# Shaping a small binder against integration host factor alpha

Integration host factor subunit alpha is one half of a bacterial protein that bends DNA. The site of interest spans its helices, strands and loops, combining a broad hydrophobic surface with charged and polar patches.

The target sequence: MALTKEKIIEALFEEIDIPKSESRRLVENTLEIIKSALESGEDVLLSGFGKFVVKRKQPRRGRNPQTKQDIQLRARKVVVFKVSGVLRTNINNGHYAG

The starting binder, 81 residues in three helices: EELSEEEELAEKMFIRFLLADIIRIQVENGIPAASKKKIKKALKLAKKTLEEYNSLSDKEKEVIEKSFEKYGKILLEIINQ

Modelled complex:
Amino acid sequence: MALTKEKIIEALFEEIDIPKSESRRLVENTLEIIKSALESGEDVLLSGFGKFVVKRKQPRRGRNPQTKQDIQLRARKVVVFKVSGVLRTNINNGHYAG
Amino acid sequence: EELSEEEELAEKMFIRFLLADIIRIQVENGIPAASKKKIKKALKLAKKTLEEYNSLSDKEKEVIEKSFEKYGKILLEIINQ
Repeated sequence: MALTKEKIIEALFEEIDIPKSESRRLVENTLEIIKSALESGEDVLLSGFGKFVVKRKQPRRGRNPQTKQDIQLRARKVVVFKVSGVLRTNINNGHYAG
Repeated sequence: EELSEEEELAEKMFIRFLLADIIRIQVENGIPAASKKKIKKALKLAKKTLEEYNSLSDKEKEVIEKSFEKYGKILLEIINQ
């Protein structure tokens, strides 16, 4: 069973005792906040386990300069998820700072 | 859709870390969504999960980290619809 928005909502209810309707609102608000930050080009840290990193790919110059279906070759934002180096290298030394 | 025991553990850990971040992000954006007690509960759960992760063998950690890469990608898809 793959990760879903509903599973995250259910976990807030089951693990933290936040009612389902409030849990849904929290999840949806958080996803929108993350989306807006990423759209603006900001990295988003999920403290302790990972980070969404926004990268700007340089457009490829003129691969299809003569087609009417030009591939859009302008700069693009690509988002990748990086597992935290703290999880991999430095977690052995301590706990979350928070 | 069937997950191995290691993948089920990885999903559980990923979600538990994420719960703390959901609450932190709300607070940082001035939108208090949970009581102080529930905020502390989410942070305590994340700390416990970190301790459990740190107690795993190197092999188990590698499986979990690889699964976290997958779950992070899925979460991004959820964010973007």

All structures and binding effects described here are computed predictions, and none has been measured. Each design adds mutations to the current lead, the best binder so far, beginning with the starting sequence. Mutated positions always belong to the binder.

## The first helix and the binder's edges

Do R to S at position 16 and L to M at position 19 make the binder bind better? No, it is predicted to bind worse, so both are dropped. In helix 1, the binder's R16 forms a salt bridge with target E15, which a short, neutral serine cannot replace. M19 touches the same target residues as the leucine: A11, L12, E15 and I16. The lost charge pair is the likelier cause, though the mutations are not tested separately.

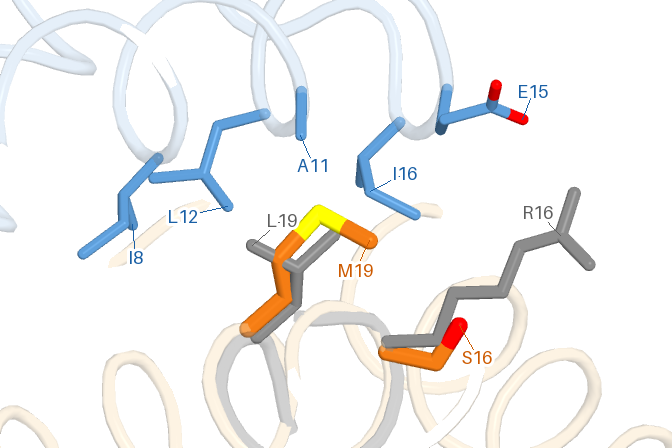
L to M at position 19 and R to S at position 16, with old side chains in gray, new ones in orange and target I8, A11, L12, E15 and I16 in blue. Dashes in these pictures mark polar contacts in a single prediction; a bond that most other predictions lack is treated as absent in the text.

Could L to K at position 3 and I to V at position 23 weaken the interaction? Unlikely; predicted binding stays similar, and neither is kept. Both original residues only graze the target. The lysine, in the binder's opening loop, sits near the like charge of target K7, while the valine in helix 1 makes no lasting contact.

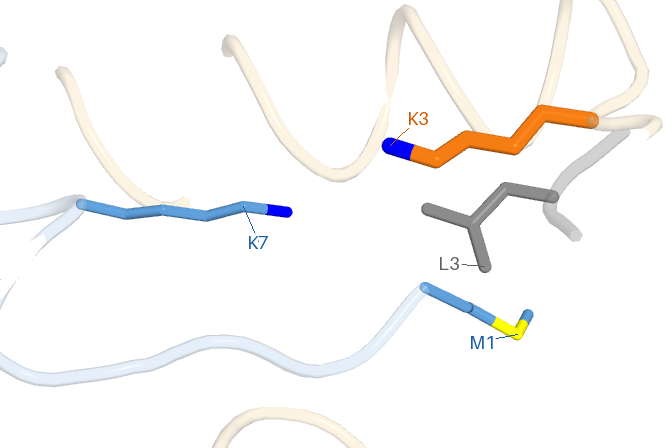
L to K at position 3, beside target M1 and K7.

What do A to P at position 33 and L to F at position 76 do to affinity? Nothing meaningful in the prediction, so the current lead stays. The loop proline gives up a contact with target L26. In helix 3, phenylalanine keeps target V79 and trades F52 for L38, plausibly an even exchange of hydrophobic partners.

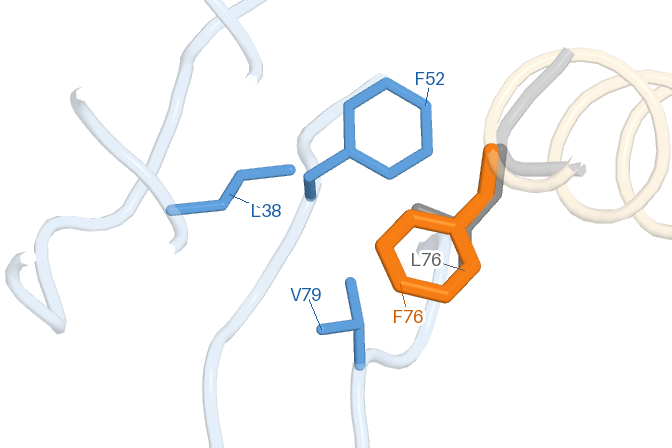
L to F at position 76, with target L38, F52 and V79.

Do E to N at position 1 and F to M at position 14 leave the target more firmly bound? No, just as firmly by computation, and both are set aside. The binder's first residue is hardly involved either way. In helix 1, methionine loses the ring's contact with target F81 but still meets target L3 and F49, so a flexible hydrophobic side chain seems adequate.

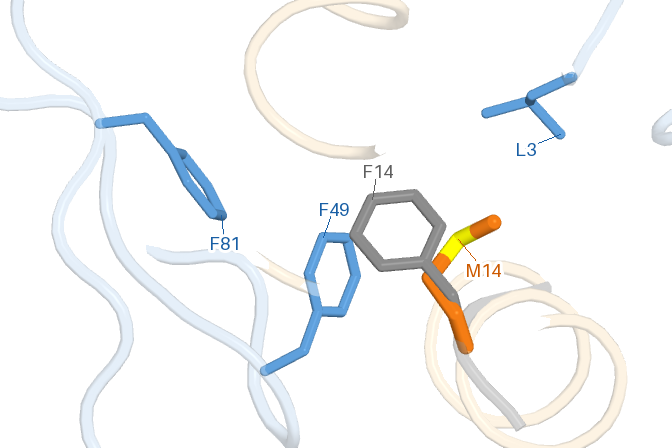
F to M at position 14, among target L3, F49 and F81.

Do L to T at position 3 and I to V at position 74 improve or worsen binding? Neither; the prediction is neutral and the current lead is unchanged. Threonine removes only a faint contact with target M1. Valine in helix 3, although one carbon smaller than isoleucine, still reaches target L3.

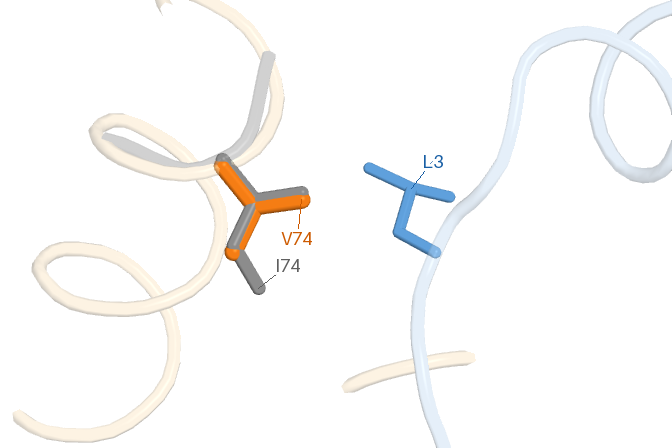
I to V at position 74, next to target L3.

## Along the second and third helices

Does the binder hold on better with N to K at position 54 and Y to N at position 71? Yes, predicted binding goes up, and this design becomes the current lead. In helix 2, the binder's N54 lies against target I91 and hydrogen bonds to its backbone, whereas lysine finds no stable partner. In helix 3, Y71 rests on target L3, which asparagine merely brushes. Both positions lose contact, so the contacts do not explain the gain.

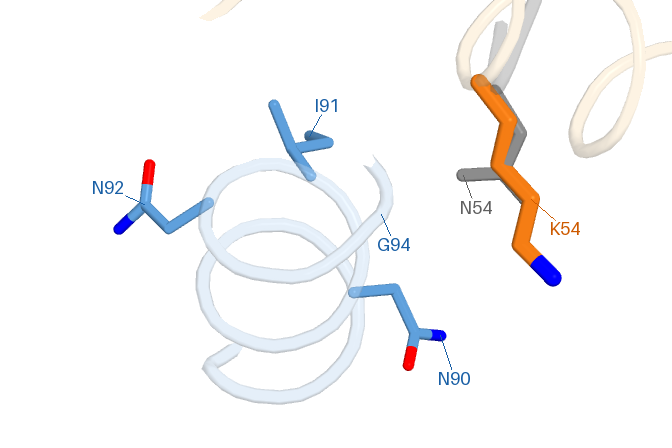
N to K at position 54, near target N90, I91, N92 and G94.

Might D to W at position 58 and L to F at position 76 weaken the interaction? Probably not; it is expected to stay similar, and the pair is not adopted. Tryptophan in helix 3 gains contacts with target N93, G94 and H95, while phenylalanine again swaps target F52 for L38. Covering more of the target's tail brings no evident benefit.

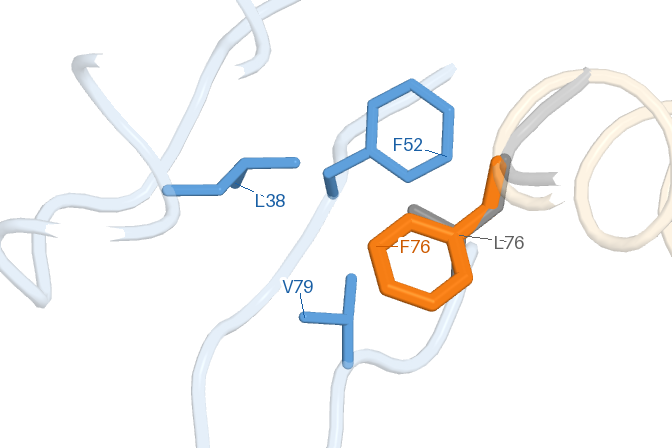
L to F at position 76, alongside target L38, F52 and V79.

## Around the target's hydrophobic center

How do F to S at position 17 and D to Y at position 21 affect affinity? Computed affinity holds steady, so neither helix 1 mutation is retained. Serine still touches target F49. Tyrosine gives up the aspartate's hydrogen bonds to target S47, keeps L46 and extends to T30 and I34. The added packing may offset what is lost.

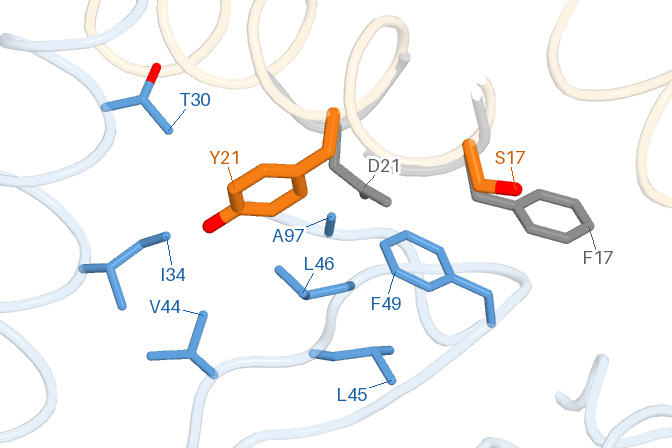
D to Y at position 21 and F to S at position 17, with target T30, I34, L46 and F49.

Is the target held more firmly with I to S at position 22 and I to Y at position 79? No, far less firmly in the prediction, and both are discarded. In helix 1, the small, polar serine stays by target T30 but loses L26. Near the end of helix 3, tyrosine keeps target L31 and K35 but loses I34 and F52. Poorer hydrophobic packing at either position could be responsible.

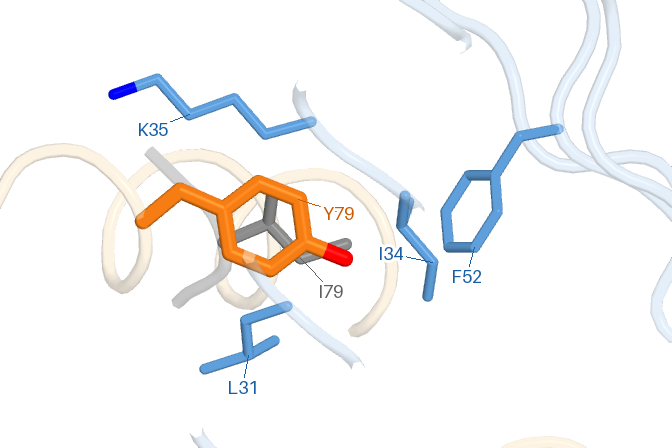
I to Y at position 79, among target L31, I34, K35 and F52.

Do D to V at position 21 and R to S at position 24 help or hurt binding? Neither; the modelled effect is neutral, and the current lead stands. Valine keeps the contact with target L46, while these helix 1 positions lose their hydrogen bonds to target S47 and the backbone of target L45. Those bonds may contribute little overall, since polar groups must shed water to form them.

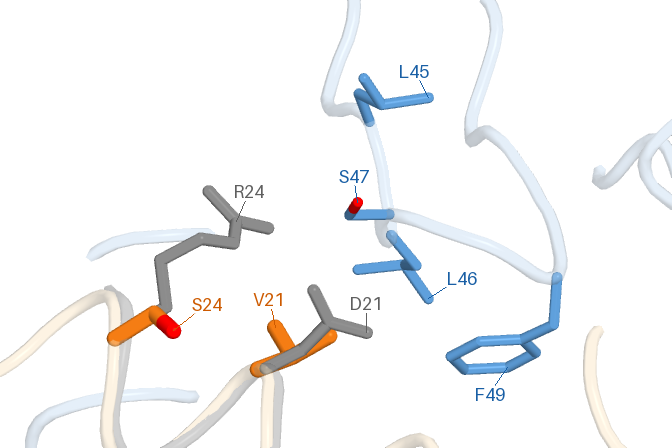
D to V at position 21 and R to S at position 24, by target L45, L46, S47 and F49.

Do D to N at position 21 and K to Y at position 61 make a better binder? No, predicted binding stays about the same, and neither carries forward. Asparagine retains target L46 and the hydrogen bond to the S47 backbone, and also bonds to target Y96. Tyrosine in helix 3 newly meets target L87 and R88. Losses elsewhere, including the salt bridge from binder E11 to target K7, may cancel these gains.

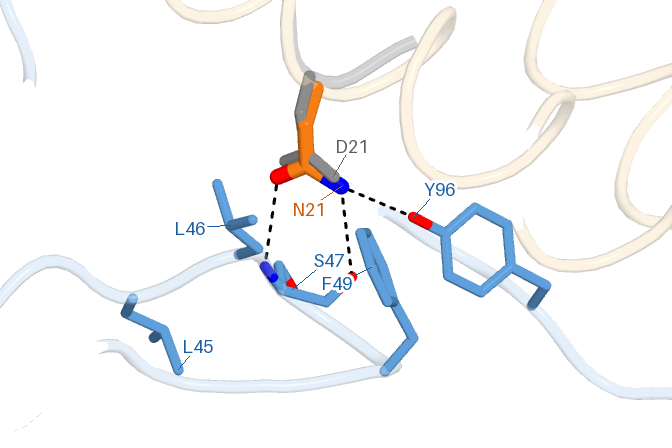
D to N at position 21, with target L46, S47, F49 and Y96.

Could F to L at position 17 and D to V at position 21 weaken the interaction? Unlikely; they are predicted to strengthen it, and both enter the current lead. Leucine maintains the contact with target F49. Valine gives up the hydrogen bonds to target S47 and now touches F49 as well as L46. Valine brought no gain alongside serine at position 24, so leucine, or the fit of these two aliphatic side chains together, may be what matters.

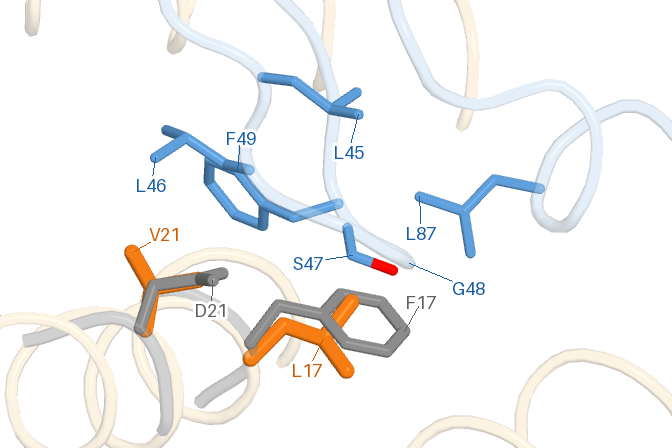
D to V at position 21 and F to L at position 17, near target L46, S47, F49 and L87.

## The third helix's tip and the second helix's flank

What happens to affinity with E to I at position 11 and I to L at position 79? Predicted affinity falls, so the pair is dropped. Isoleucine in helix 1 touches target A2 but cannot replace the glutamate's salt bridge with target K7. Leucine keeps target I34 and gains L31 while losing K35 and F52. The missing charge, the different branching at position 79, or both could account for the decline.

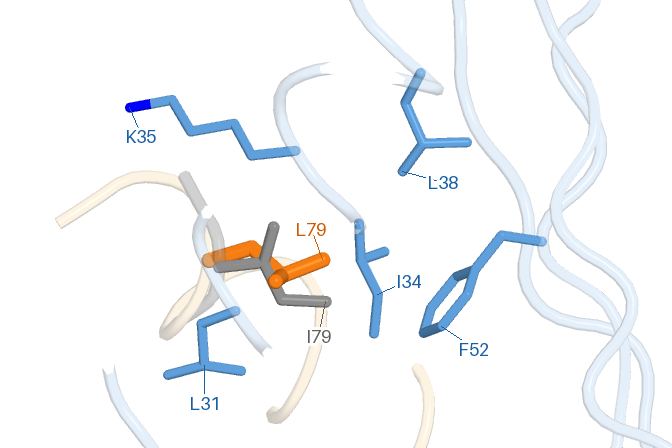
I to L at position 79, with target L31, I34, K35, L38 and F52.

Do L to A at position 45 and Y to R at position 53 give a firmer grip? No, the modelled grip is about as firm as before, and the current lead remains. Alanine only skims target E15, where leucine had rested, and arginine loses the tyrosine's contact with target L87. These helix 2 contacts appear dispensable, perhaps helped by new packing of binder I23 against target L12 and I16.

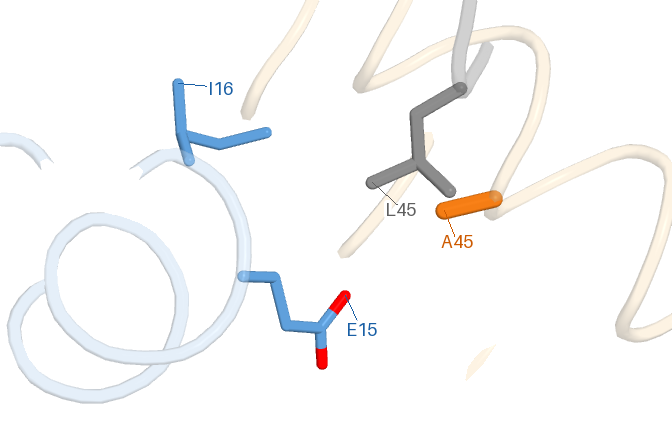
L to A at position 45, beside target E15 and I16.

Is binding better or worse with I to M at position 25 and I to W at position 79? Far worse in the prediction, and neither is kept. Methionine in helix 1 retains target I33 and I34 but trades T30 for L46. Tryptophan meets target L31, K35 and L38 while losing I34 and F52. Tyrosine, leucine and tryptophan at position 79 all lose target F52, which suggests that isoleucine's shape suits this spot, although each comes with another mutation.

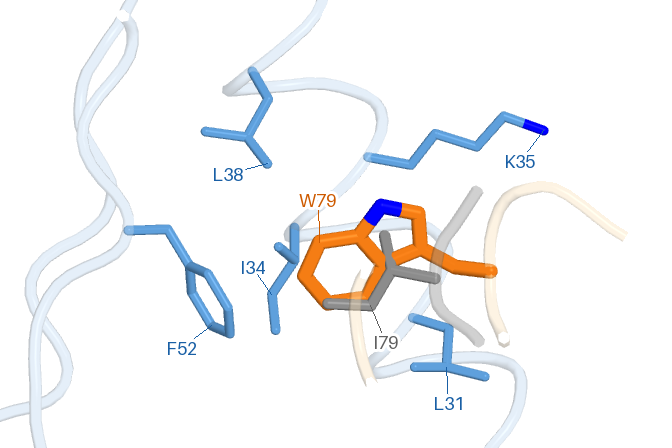
I to W at position 79, among target L31, I34, K35, L38 and F52.

## The central patch and its polar surroundings

Do V to D at position 21 and A to S at position 34 improve binding? No, computed binding is about the same, so the current lead keeps valine and alanine. Aspartate recovers its hydrogen bonds to target S47 and loses F49. The loop serine stays against target I18 and adds a hydrogen bond to target E22. This hints that binder L17 matters more than V21 in their earlier gain, unless serine is masking a loss.

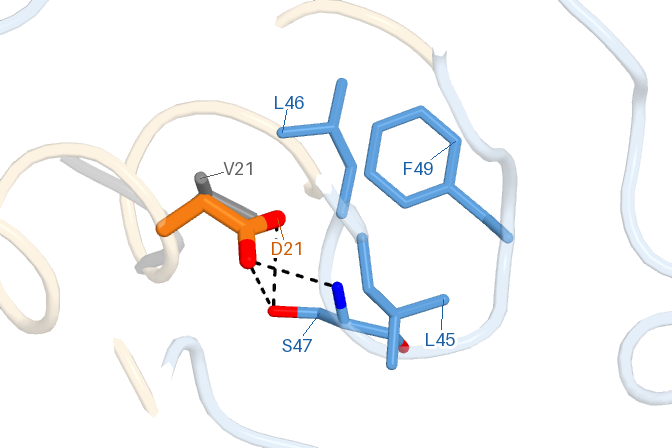
V to D at position 21, by target L45, L46, S47 and F49.

Could N to D at position 29 and L to I at position 50 loosen the complex? Unlikely; expected binding is similar, and both are left behind. Aspartate in helix 1 touches target I33 just as the similarly shaped asparagine does. In helix 2, isoleucine makes only glancing contact with target G48 and L87, suggesting that the leucine's closer packing on L87 adds little.

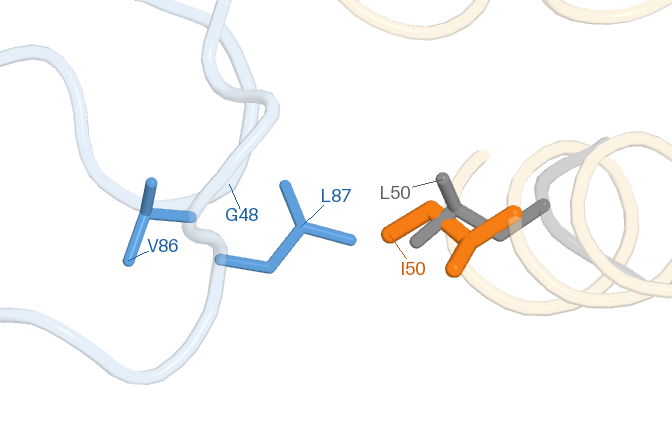
L to I at position 50, near target G48, V86 and L87.

What do L to I at position 17 and E to R at position 65 do to affinity? They lower predicted affinity and are rejected. In helix 3, binder E65 forms a salt bridge with target R88, while arginine brings a like charge and scarcely makes contact. Charge reversal is a plausible cause, but isoleucine may contribute: it still touches target F49, yet neighboring binder V21 no longer does.

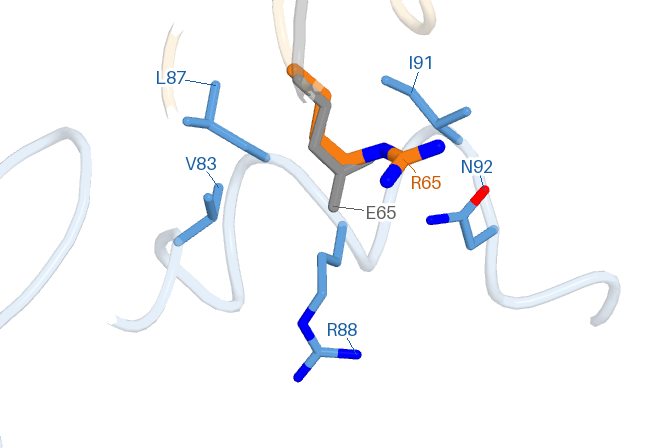
E to R at position 65, with target V83, L87 and R88.

Do E to Q at position 11 and Q to N at position 26 leave the target more firmly bound? Yes, more firmly by prediction, and both helix 1 mutations join the current lead. Glutamine replaces the salt bridge to target K7 with hydrogen bonds to K7 and the backbone of target M1. The shorter asparagine preserves the contacts with target L26 and T30 and adds a hydrogen bond to target N29. Better placed amides may explain the gain, though neither can be credited alone.

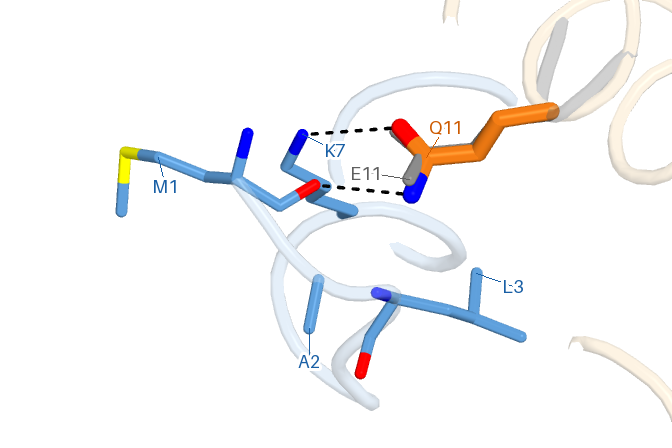
E to Q at position 11, beside target M1, A2, L3 and K7.

## The whole interface

The best design overall is predicted to bind far better than the starting binder. It carries E to Q at position 11, F to L at position 17, D to V at position 21, Q to N at position 26, N to K at position 54 and Y to N at position 71.

Its sequence: EELSEEEELAQKMFIRLLLAVIIRINVENGIPAASKKKIKKALKLAKKTLEEYKSLSDKEKEVIEKSFEKNGKILLEIINQ

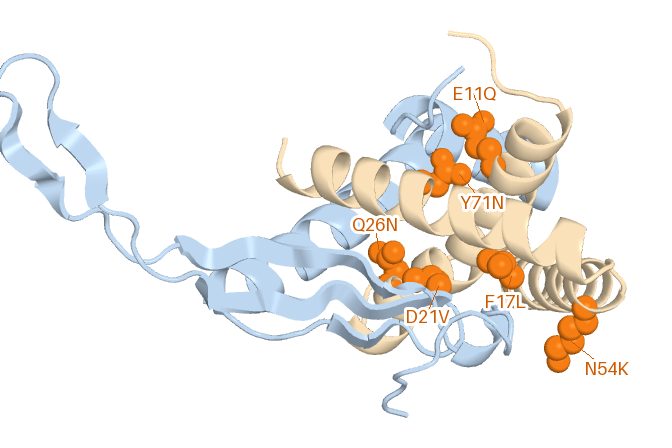
The final complex, with the target in pale blue, the binder in pale orange and side chains that differ from the start as orange spheres.

The predictions favor a hydrophobic face on helix 1, where binder F14, L17, L18 and V21 surround target F49, L19 meets target L12 and I16, and binder I22 and I25 cover the helix around target T30. Leucine is the favored choice at position 17, while position 21 tolerates varied chemistry. On helix 3, binder L75, L76 and I79 gather around target F52. Position 76 accepts an aromatic ring, but position 79 appears to want isoleucine.

Around that core, the predictions favor complementary polar groups: arginine at position 16 facing target E15, glutamate at position 65 near target R88, and glutamine and asparagine at positions 11 and 26. They also favor binder K54 and N71 together, for reasons the contacts leave open.

Because the mutations come in pairs, the warnings are inferences. The predictions argue against removing the positive charge at position 16, reversing the charge at position 65, or making position 11 hydrophobic. Above all, they favor keeping the isoleucines at positions 22, 25 and 79, and avoiding a bulky aromatic ring at position 79.